# Nanobody mutations against a bacterial Rieske domain-containing protein

The nanobody covered a patch of a bacterial Rieske domain-containing protein formed by a short helix and the strands and loops around it. This surface combined small hydrophobic side chains, exposed glycine backbone and several charged groups. All structures and outcomes described here were computed, and none was measured in an assay.

Target sequence: MSAFVKAARVAELAPGTMKQVAIGPRRVLLANVGGQFFAVDDTCTHEDASLSRGVLRGEWVKCPLHGSRFNVRTGEVVEDPASETLATYPVRIEGDEVWIGTPS

Starting nanobody: EVQLVESGGGLVQPGGSLTLSCAASGSLSGFLIMAWYRQAPGKKRELVAGILSDGSTEYMDSVKGRFTISRDNAKNSVYLQMNSLRAEDTAVYYCAAIGRRGGRYQFYWGQGTLVTVSS

Predicted structure:
Amino acid sequence: MSAFVKAARVAELAPGTMKQVAIGPRRVLLANVGGQFFAVDDTCTHEDASLSRGVLRGEWVKCPLHGSRFNVRTGEVVEDPASETLATYPVRIEGDEVWIGTPS
Amino acid sequence: EVQLVESGGGLVQPGGSLTLSCAASGSLSGFLIMAWYRQAPGKKRELVAGILSDGSTEYMDSVKGRFTISRDNAKNSVYLQMNSLRAEDTAVYYCAAIGRRGGRYQFYWGQGTLVTVSS
């Protein structure tokens, strides 16, 4: 079961933008894609690079270090060199608040 | 469908004041959040201040104590009072209305009004 914590307010993230948030000891990438919010691990699974410092286009984030791309909705790798999926985090929206749970 | 029109921008000296206004063509009562954003040349658009339907407010740290957001639902308007302006406040300022439809948060934007803070 996931414990949810408040991670951001809706207005902080316009569509097409992302930010790193802290969920306990975890660094999580929170993205607004077309008005929907998704959360994945912020650490690229190829190398310890911050994905939120990369580029978000549509549902895909590109790691700034070696250019791995991941789908932020599913965590799936869509471009190497990464080969492992990102953990995804449940997102709950309550009014103007974005809440993130722990991965299941 | 709401249209948002900003006004009140202009050239002002450091330390000066401006009031930005945002008039909606339709009712604002259906929107959870009204907000002001700004975008300086070569930078990303950033949230400056937000006001919820219940009147609660939020400000970016660099403008706290200098800027005040307010809304007048009877006039379908939102305002940004900007005091003690600094050169780093120079930007195009955008009004936004944010509502939820079908599980998506929709952002409606005005066209922007330029604020230049310069000697």

At the start, the binder's CDR1 lay against target Val10 and Ala11 in the helix and Gly95 and Asp96 in a loop. CDR2 reached target Arg9, CDR3 extended from target Pro15 to the Gly34–Gln36 turn, and framework residues helped cover the helix. Each candidate was built on and compared with the baseline, the best design up to that point.

## L52D and R104K

Binder Leu52 in CDR2 rested against target Asp96. Binder Arg104 in CDR3 lay along target Gly35 and Gln36, hydrogen-bonding to Gln36 and the Gly34 backbone. The candidate ranked lower and could not be placed reliably. Aspartate may have repelled target Asp96, or lysine may have failed to reproduce arginine's hydrogen bonds.

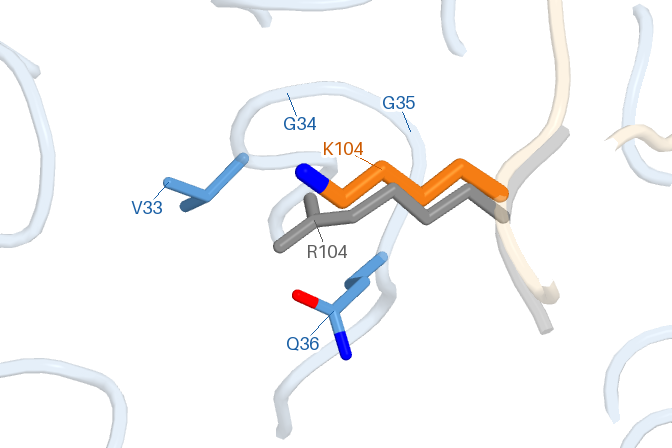
R104K beside target Val33 to Gln36, with the old side chain gray, the new one orange and target residues blue. Here and below, any dashes link polar atoms that lie close in one sampled model; the text follows the consensus of the predictions, so the two can differ.

## I33V

In CDR1, binder Ile33 touched target Val10, Ala11 and Asp96. Valine ranked about the same, and the baseline kept isoleucine. One carbon shorter, valine only grazed target Ala11 and Asp96, suggesting that slightly looser packing was tolerable here.

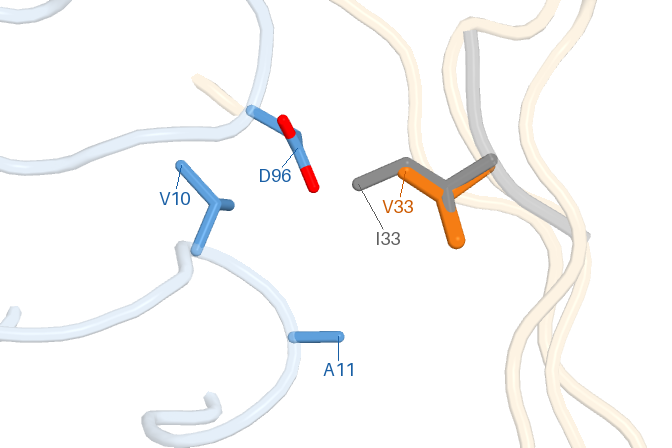
I33V beside target Val10, Ala11 and Asp96.

## R100V and Y105L

In CDR3, binder Arg100 brushed target Ile93. Binder Tyr105 sat against target Val10 and Ile93 and hydrogen-bonded to the backbones of Gly35 and Gly95. By the model, this candidate was far less likely to bind, and its position was uncertain. Losing the well-connected tyrosine was a plausible cause, though the two mutations were not separated.

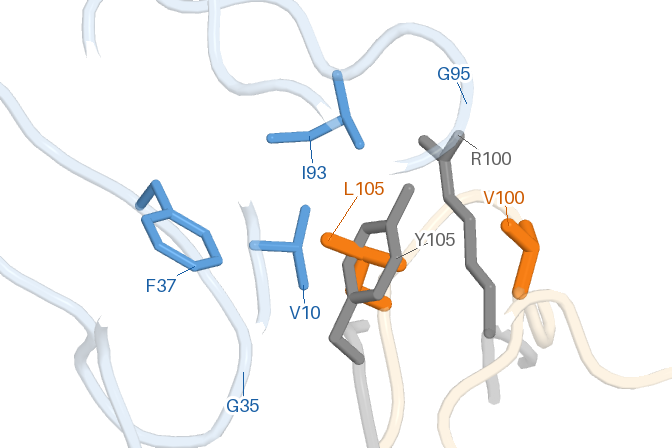
Y105L and R100V with target Val10, Gly35, Ile93 and Gly95.

## I33M

Methionine replaced binder Ile33, which lay against target Val10, Ala11 and Asp96. The modelled interaction weakened, and no dependable arrangement emerged. Since valine had been tolerated, the site may have preferred a compact, branched side chain to a long, flexible one.

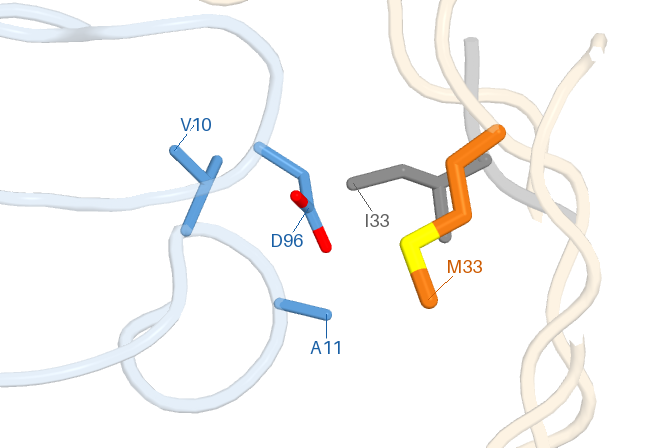
I33M beside target Val10, Ala11 and Asp96.

## Y105S

This mutation removed the ring of binder Tyr105 from target Val10 and Ile93. The candidate ranked lower, with no trustworthy placement. Serine kept a hydroxyl but was probably too short to cover those residues or reach the backbone of target Gly95.

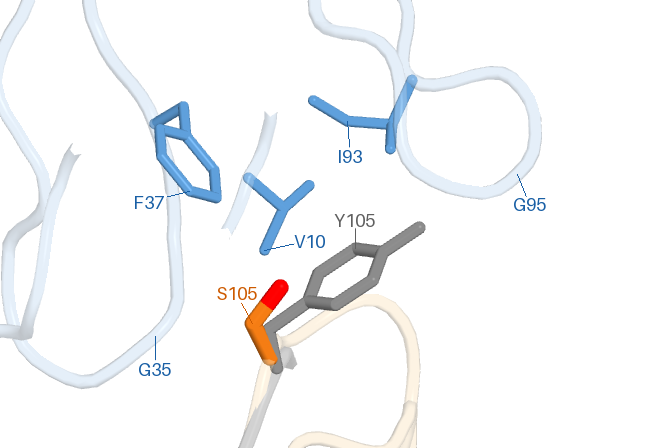
Y105S laid onto the baseline pose, near target Val10, Ile93 and Gly95.

## F107I

Binder Phe107 in CDR3 covered target Val10, Ala14 and Pro15. With isoleucine, the modelled interaction became much weaker and the complex was poorly defined. Hydrophobicity alone apparently could not replace a broad, flat ring.

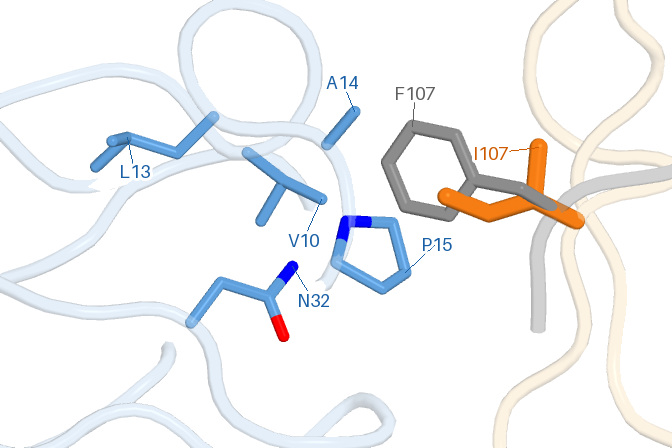
F107I laid onto the baseline pose, near target Val10, Ala14 and Pro15.

## L32S

Binder Leu32 in CDR1 leaned on target Gly95 and Asp96. The serine candidate ranked higher and became the baseline. Ser32 hydrogen-bonded to target Asp96, and a small hydroxyl group probably suited that acidic residue better than a hydrocarbon did.

Nearby, binder Tyr105 traded its bond to target Gly95 for packing and a hydrogen bond with Asp96, and binder Arg100 settled against target Ile93. Binder Ile33 drew away from target Val10, as did binder Leu52 from target Asp96.

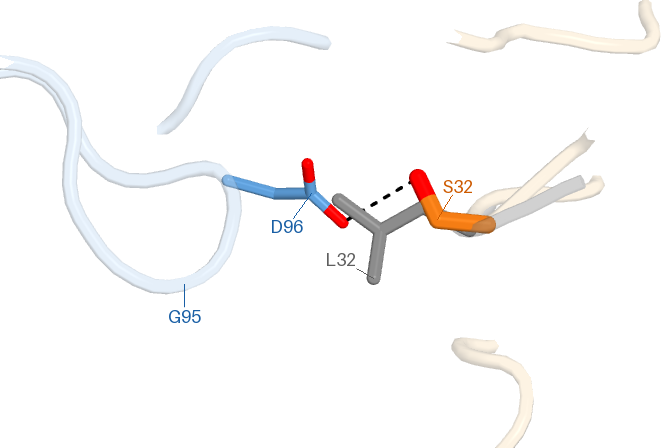
L32S beside target Gly95 and Asp96.

## R104L

Binder Arg104 still bonded to target Gly34 and Gln36, although it sat near the like charge of target Arg73. Leucine made binding far less likely, by the model, and left the orientation unresolved. Its side chain could donate no hydrogen bonds, which probably outweighed any relief from repulsion.

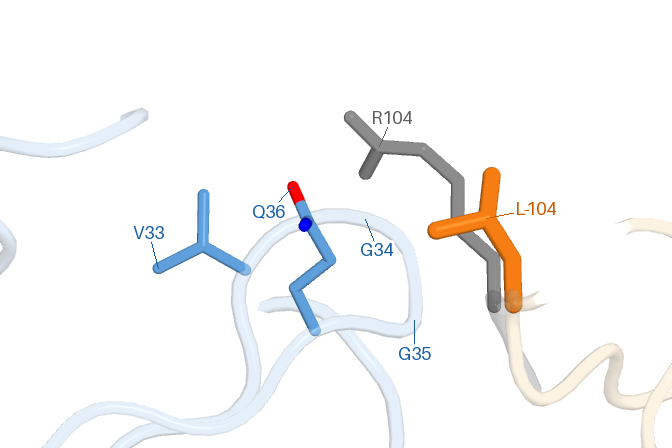
R104L beside target Gly34, Gly35 and Gln36.

## F107M

Methionine took the place of binder Phe107 over target Val10, Ala14 and Pro15. The candidate ranked far lower and gave no reliable contacts to inspect. A flexible chain, like the branched one before it, seemed a poor substitute for an aromatic face.

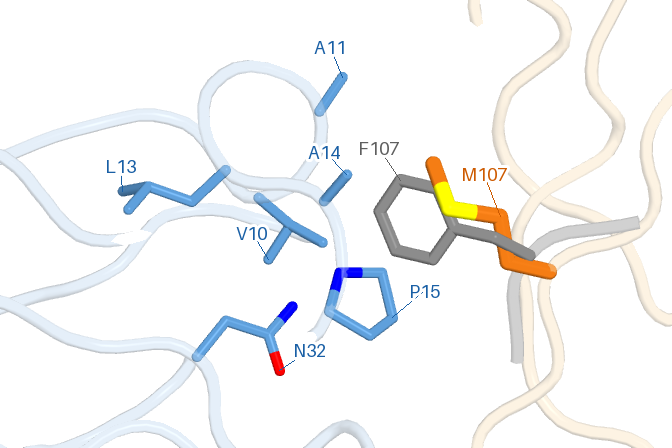
F107M laid onto the baseline pose, near target Val10, Ala14 and Pro15.

## R104E

This mutation reversed the charge of binder Arg104, which lay along target Gly34 to Gln36 and near Arg73. The modelled interaction grew much weaker, with no settled geometry. Any attraction to target Arg73 apparently could not compensate for removing hydrogen-bond donors from the turn.

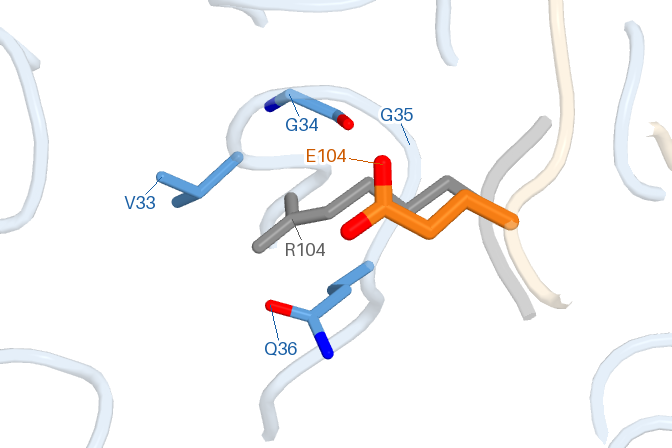
R104E beside target Gly34, Gly35 and Gln36.

## R104T and F107W

Binder Arg104 bonded to target Gly34 and Gln36, while binder Phe107 covered target Val10, Ala14 and Pro15. Changing both lowered the ranking. Thr104 still touched target Gly35 and Gln36 but made neither hydrogen bond, and Trp107 kept the ring contacts and added target Leu13. Binder Leu52 returned to target Asp96, while binder Tyr105 lost its packing there and regained its bond to target Gly95. The missing arginine bonds were a likely cost, but tryptophan's own effect remained unknown.

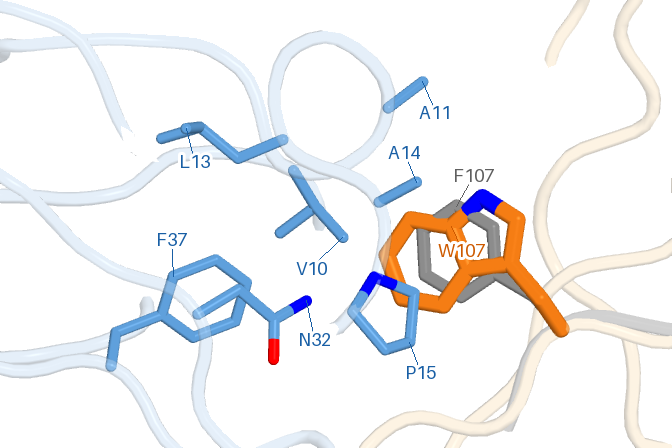
F107W with target Val10, Leu13, Ala14 and Pro15.

## R104Q

Glutamine, polar but neutral, replaced binder Arg104 along target Gly34 to Gln36. By the model, the candidate was much less likely to bind, and it had no clear placement. Glutamine can donate hydrogen bonds, so arginine's reach, charge or flat guanidinium group probably mattered too.

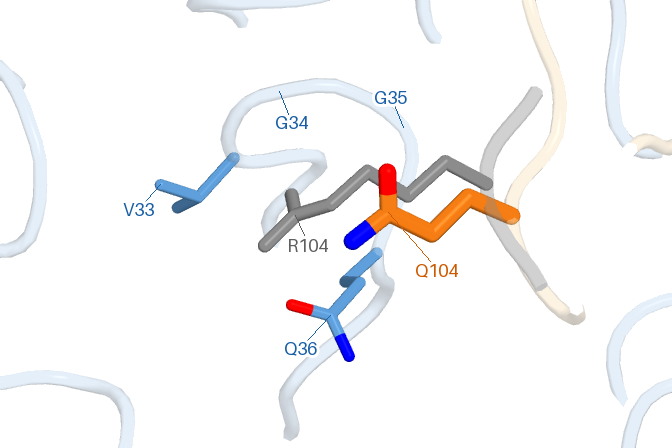
R104Q beside target Gly34, Gly35 and Gln36.

## I33S and E58R

Binder Ile33 contacted target Ala11 and Asp96. Binder Glu58 in CDR2 formed a salt bridge with target Arg9, close to target Glu12. The candidate ranked far lower and its interface was unresolved. Serine may have given up hydrophobic packing, and arginine may have repelled target Arg9, but their shares could not be told apart.

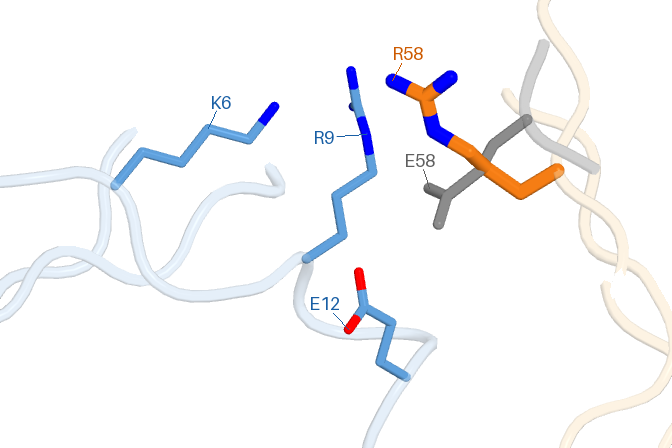
E58R with target Lys6, Arg9 and Glu12.

## L52T and R100F

Binder Leu52 only skimmed target Arg9, and binder Arg100 rested on target Ile93. The modelled interaction strengthened, and both mutations joined L32S in the baseline. Neither Thr52 nor Phe100 touched the target consistently, so the contacts did not explain the gain or show which mutation produced it.

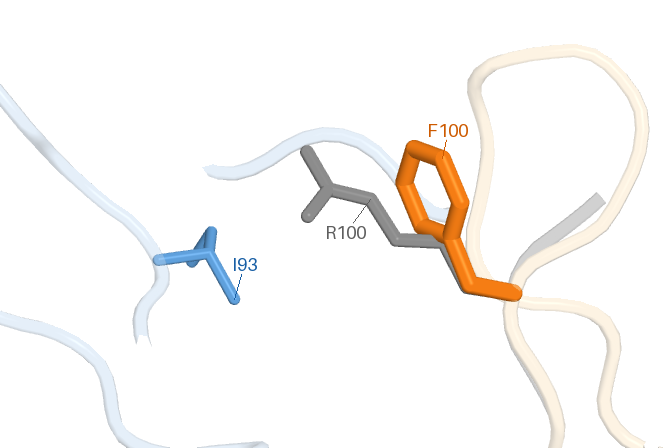
R100F with target Ile93.

## F31Y and Y105V

Binder Phe31 in CDR1 had no lasting target contact. Binder Tyr105 touched target Val10, Gly35, Ile93 and Asp96, hydrogen-bonding to Gly35 and Asp96. This candidate ranked lower. Tyr31 also made no lasting contact. Val105 kept the backbone bond to target Gly35 and added contact with Phe37, but no longer reached Asp96, which also lost its bond to binder Ser32. Releasing that aspartate probably contributed, although neither mutation was tried alone.

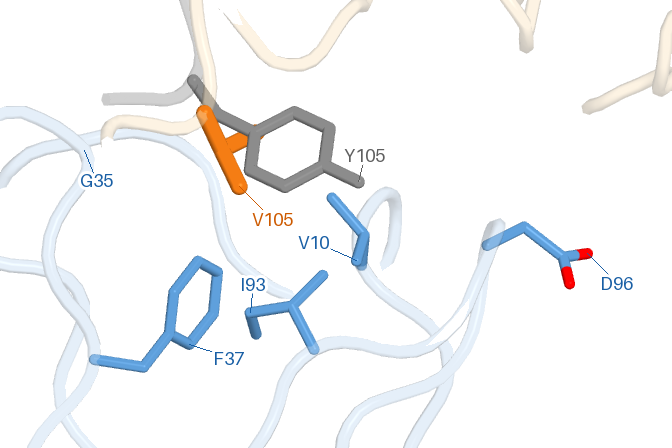
Y105V with target Val10, Gly35, Phe37, Ile93 and Asp96.

## E58I

Binder Glu58 paired with target Arg9 while lying near the like charge of target Glu12. With isoleucine, the design was less likely to bind, by the model. Ile58 touched both residues but could form no salt bridge, and binder Tyr105 lost its packing against target Asp96. The charge pair appeared to be worth the nearby repulsion.

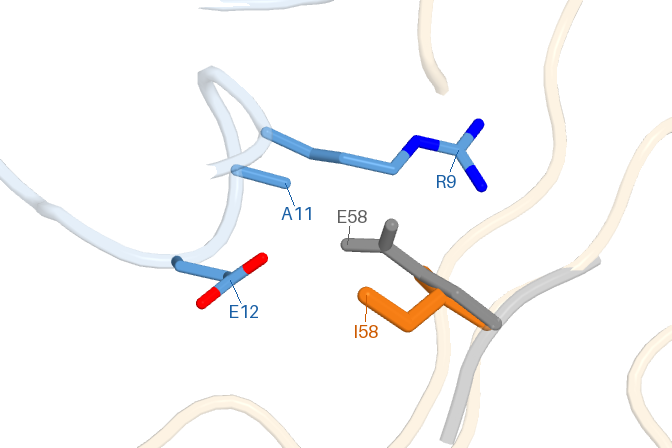
E58I beside target Arg9, Ala11 and Glu12.

## F107Y

This mutation added a hydroxyl to binder Phe107, the ring over target Val10, Ala14 and Pro15. The candidate ranked higher and became the baseline. Tyr107 kept only Pro15 of those contacts but hydrogen-bonded to target Asn32, so it probably benefited from combining a ring with a polar tip.

The surrounding contacts shifted as well. Binder Tyr37 met target Ala14, binder Lys44 met target Thr17, and binder Trp109 moved from target Ala14 to Pro15. Binder Ile98 lost contact with target Ala11.

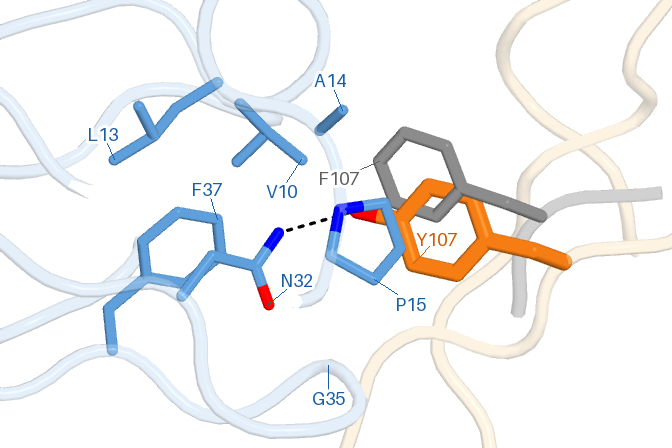
F107Y with target Val10, Ala14, Pro15 and Asn32.

## Y107V

Binder Tyr107 lay on target Pro15 and bonded to target Asn32. Valine made the modelled interaction far weaker, leaving no credible placement. It lacked both ring and hydroxyl, and the result fitted the earlier ones for nonaromatic residues here.

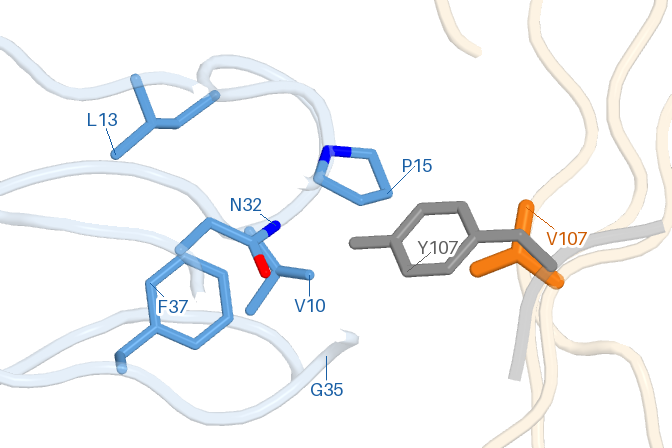
Y107V laid onto the baseline pose, near target Pro15 and Asn32.

## G103H

Binder Gly103 in CDR3 made only glancing contact with target Gln36. The ranking was essentially unchanged, and glycine was retained. Histidine likewise just brushed that glutamine, suggesting that the added side chain lay mostly outside the interface.

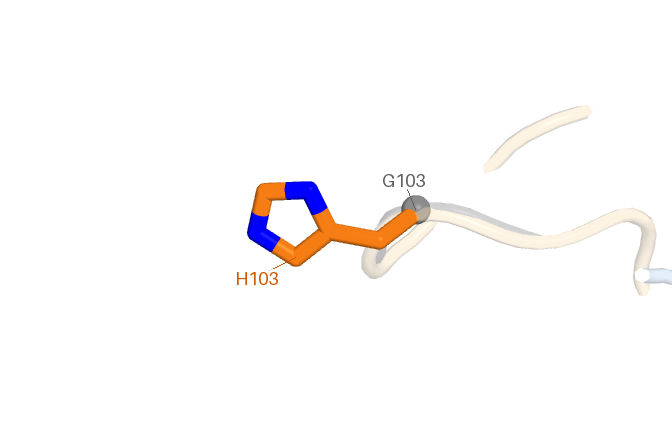
G103H, with no target residue close enough to be drawn.

## L32S, L52T, R100F and F107Y together

The best design carried these four mutations. It ranked far higher than the starting nanobody, and its interface was predicted with confidence.

Final nanobody: EVQLVESGGGLVQPGGSLTLSCAASGSLSGFSIMAWYRQAPGKKRELVAGITSDGSTEYMDSVKGRFTISRDNAKNSVYLQMNSLRAEDTAVYYCAAIGFRGGRYQYYWGQGTLVTVSS

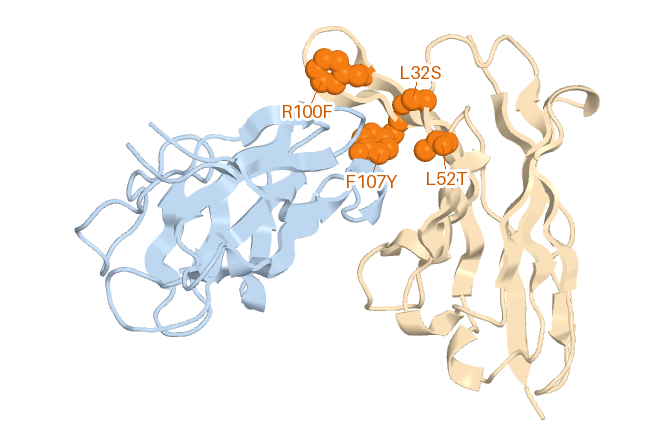
The whole final complex, with the target pale blue, the binder pale orange and the side chains that differ from the start as orange spheres.

## What the predictions favored

Three binder CDR3 residues carried much of the predicted interface. Arg104 donated hydrogen bonds at the target's Gly34–Gln36 turn, Tyr105 spanned target Val10, Ile93 and Asp96, and Tyr107 set a ring on target Pro15 while bonding to Asn32. Around them, the predictions favored a small hydrogen-bonding residue at binder position 32 facing target Asp96, a compact branched hydrophobe at binder position 33 near target Ala11, and glutamate at binder position 58 opposite target Arg9.

Binder framework residues Tyr37, Lys44, Leu47 and Trp109 completed the contact surface but were never varied. Binder Thr52 and Phe100 were favored as a pair for unclear reasons, and binder position 103 tolerated histidine.

The changes to avoid in the binder, by the model, were replacing Arg104, removing the ring at 105 or 107, putting methionine at 33, returning to leucine at 32 and giving up the negative charge at 58.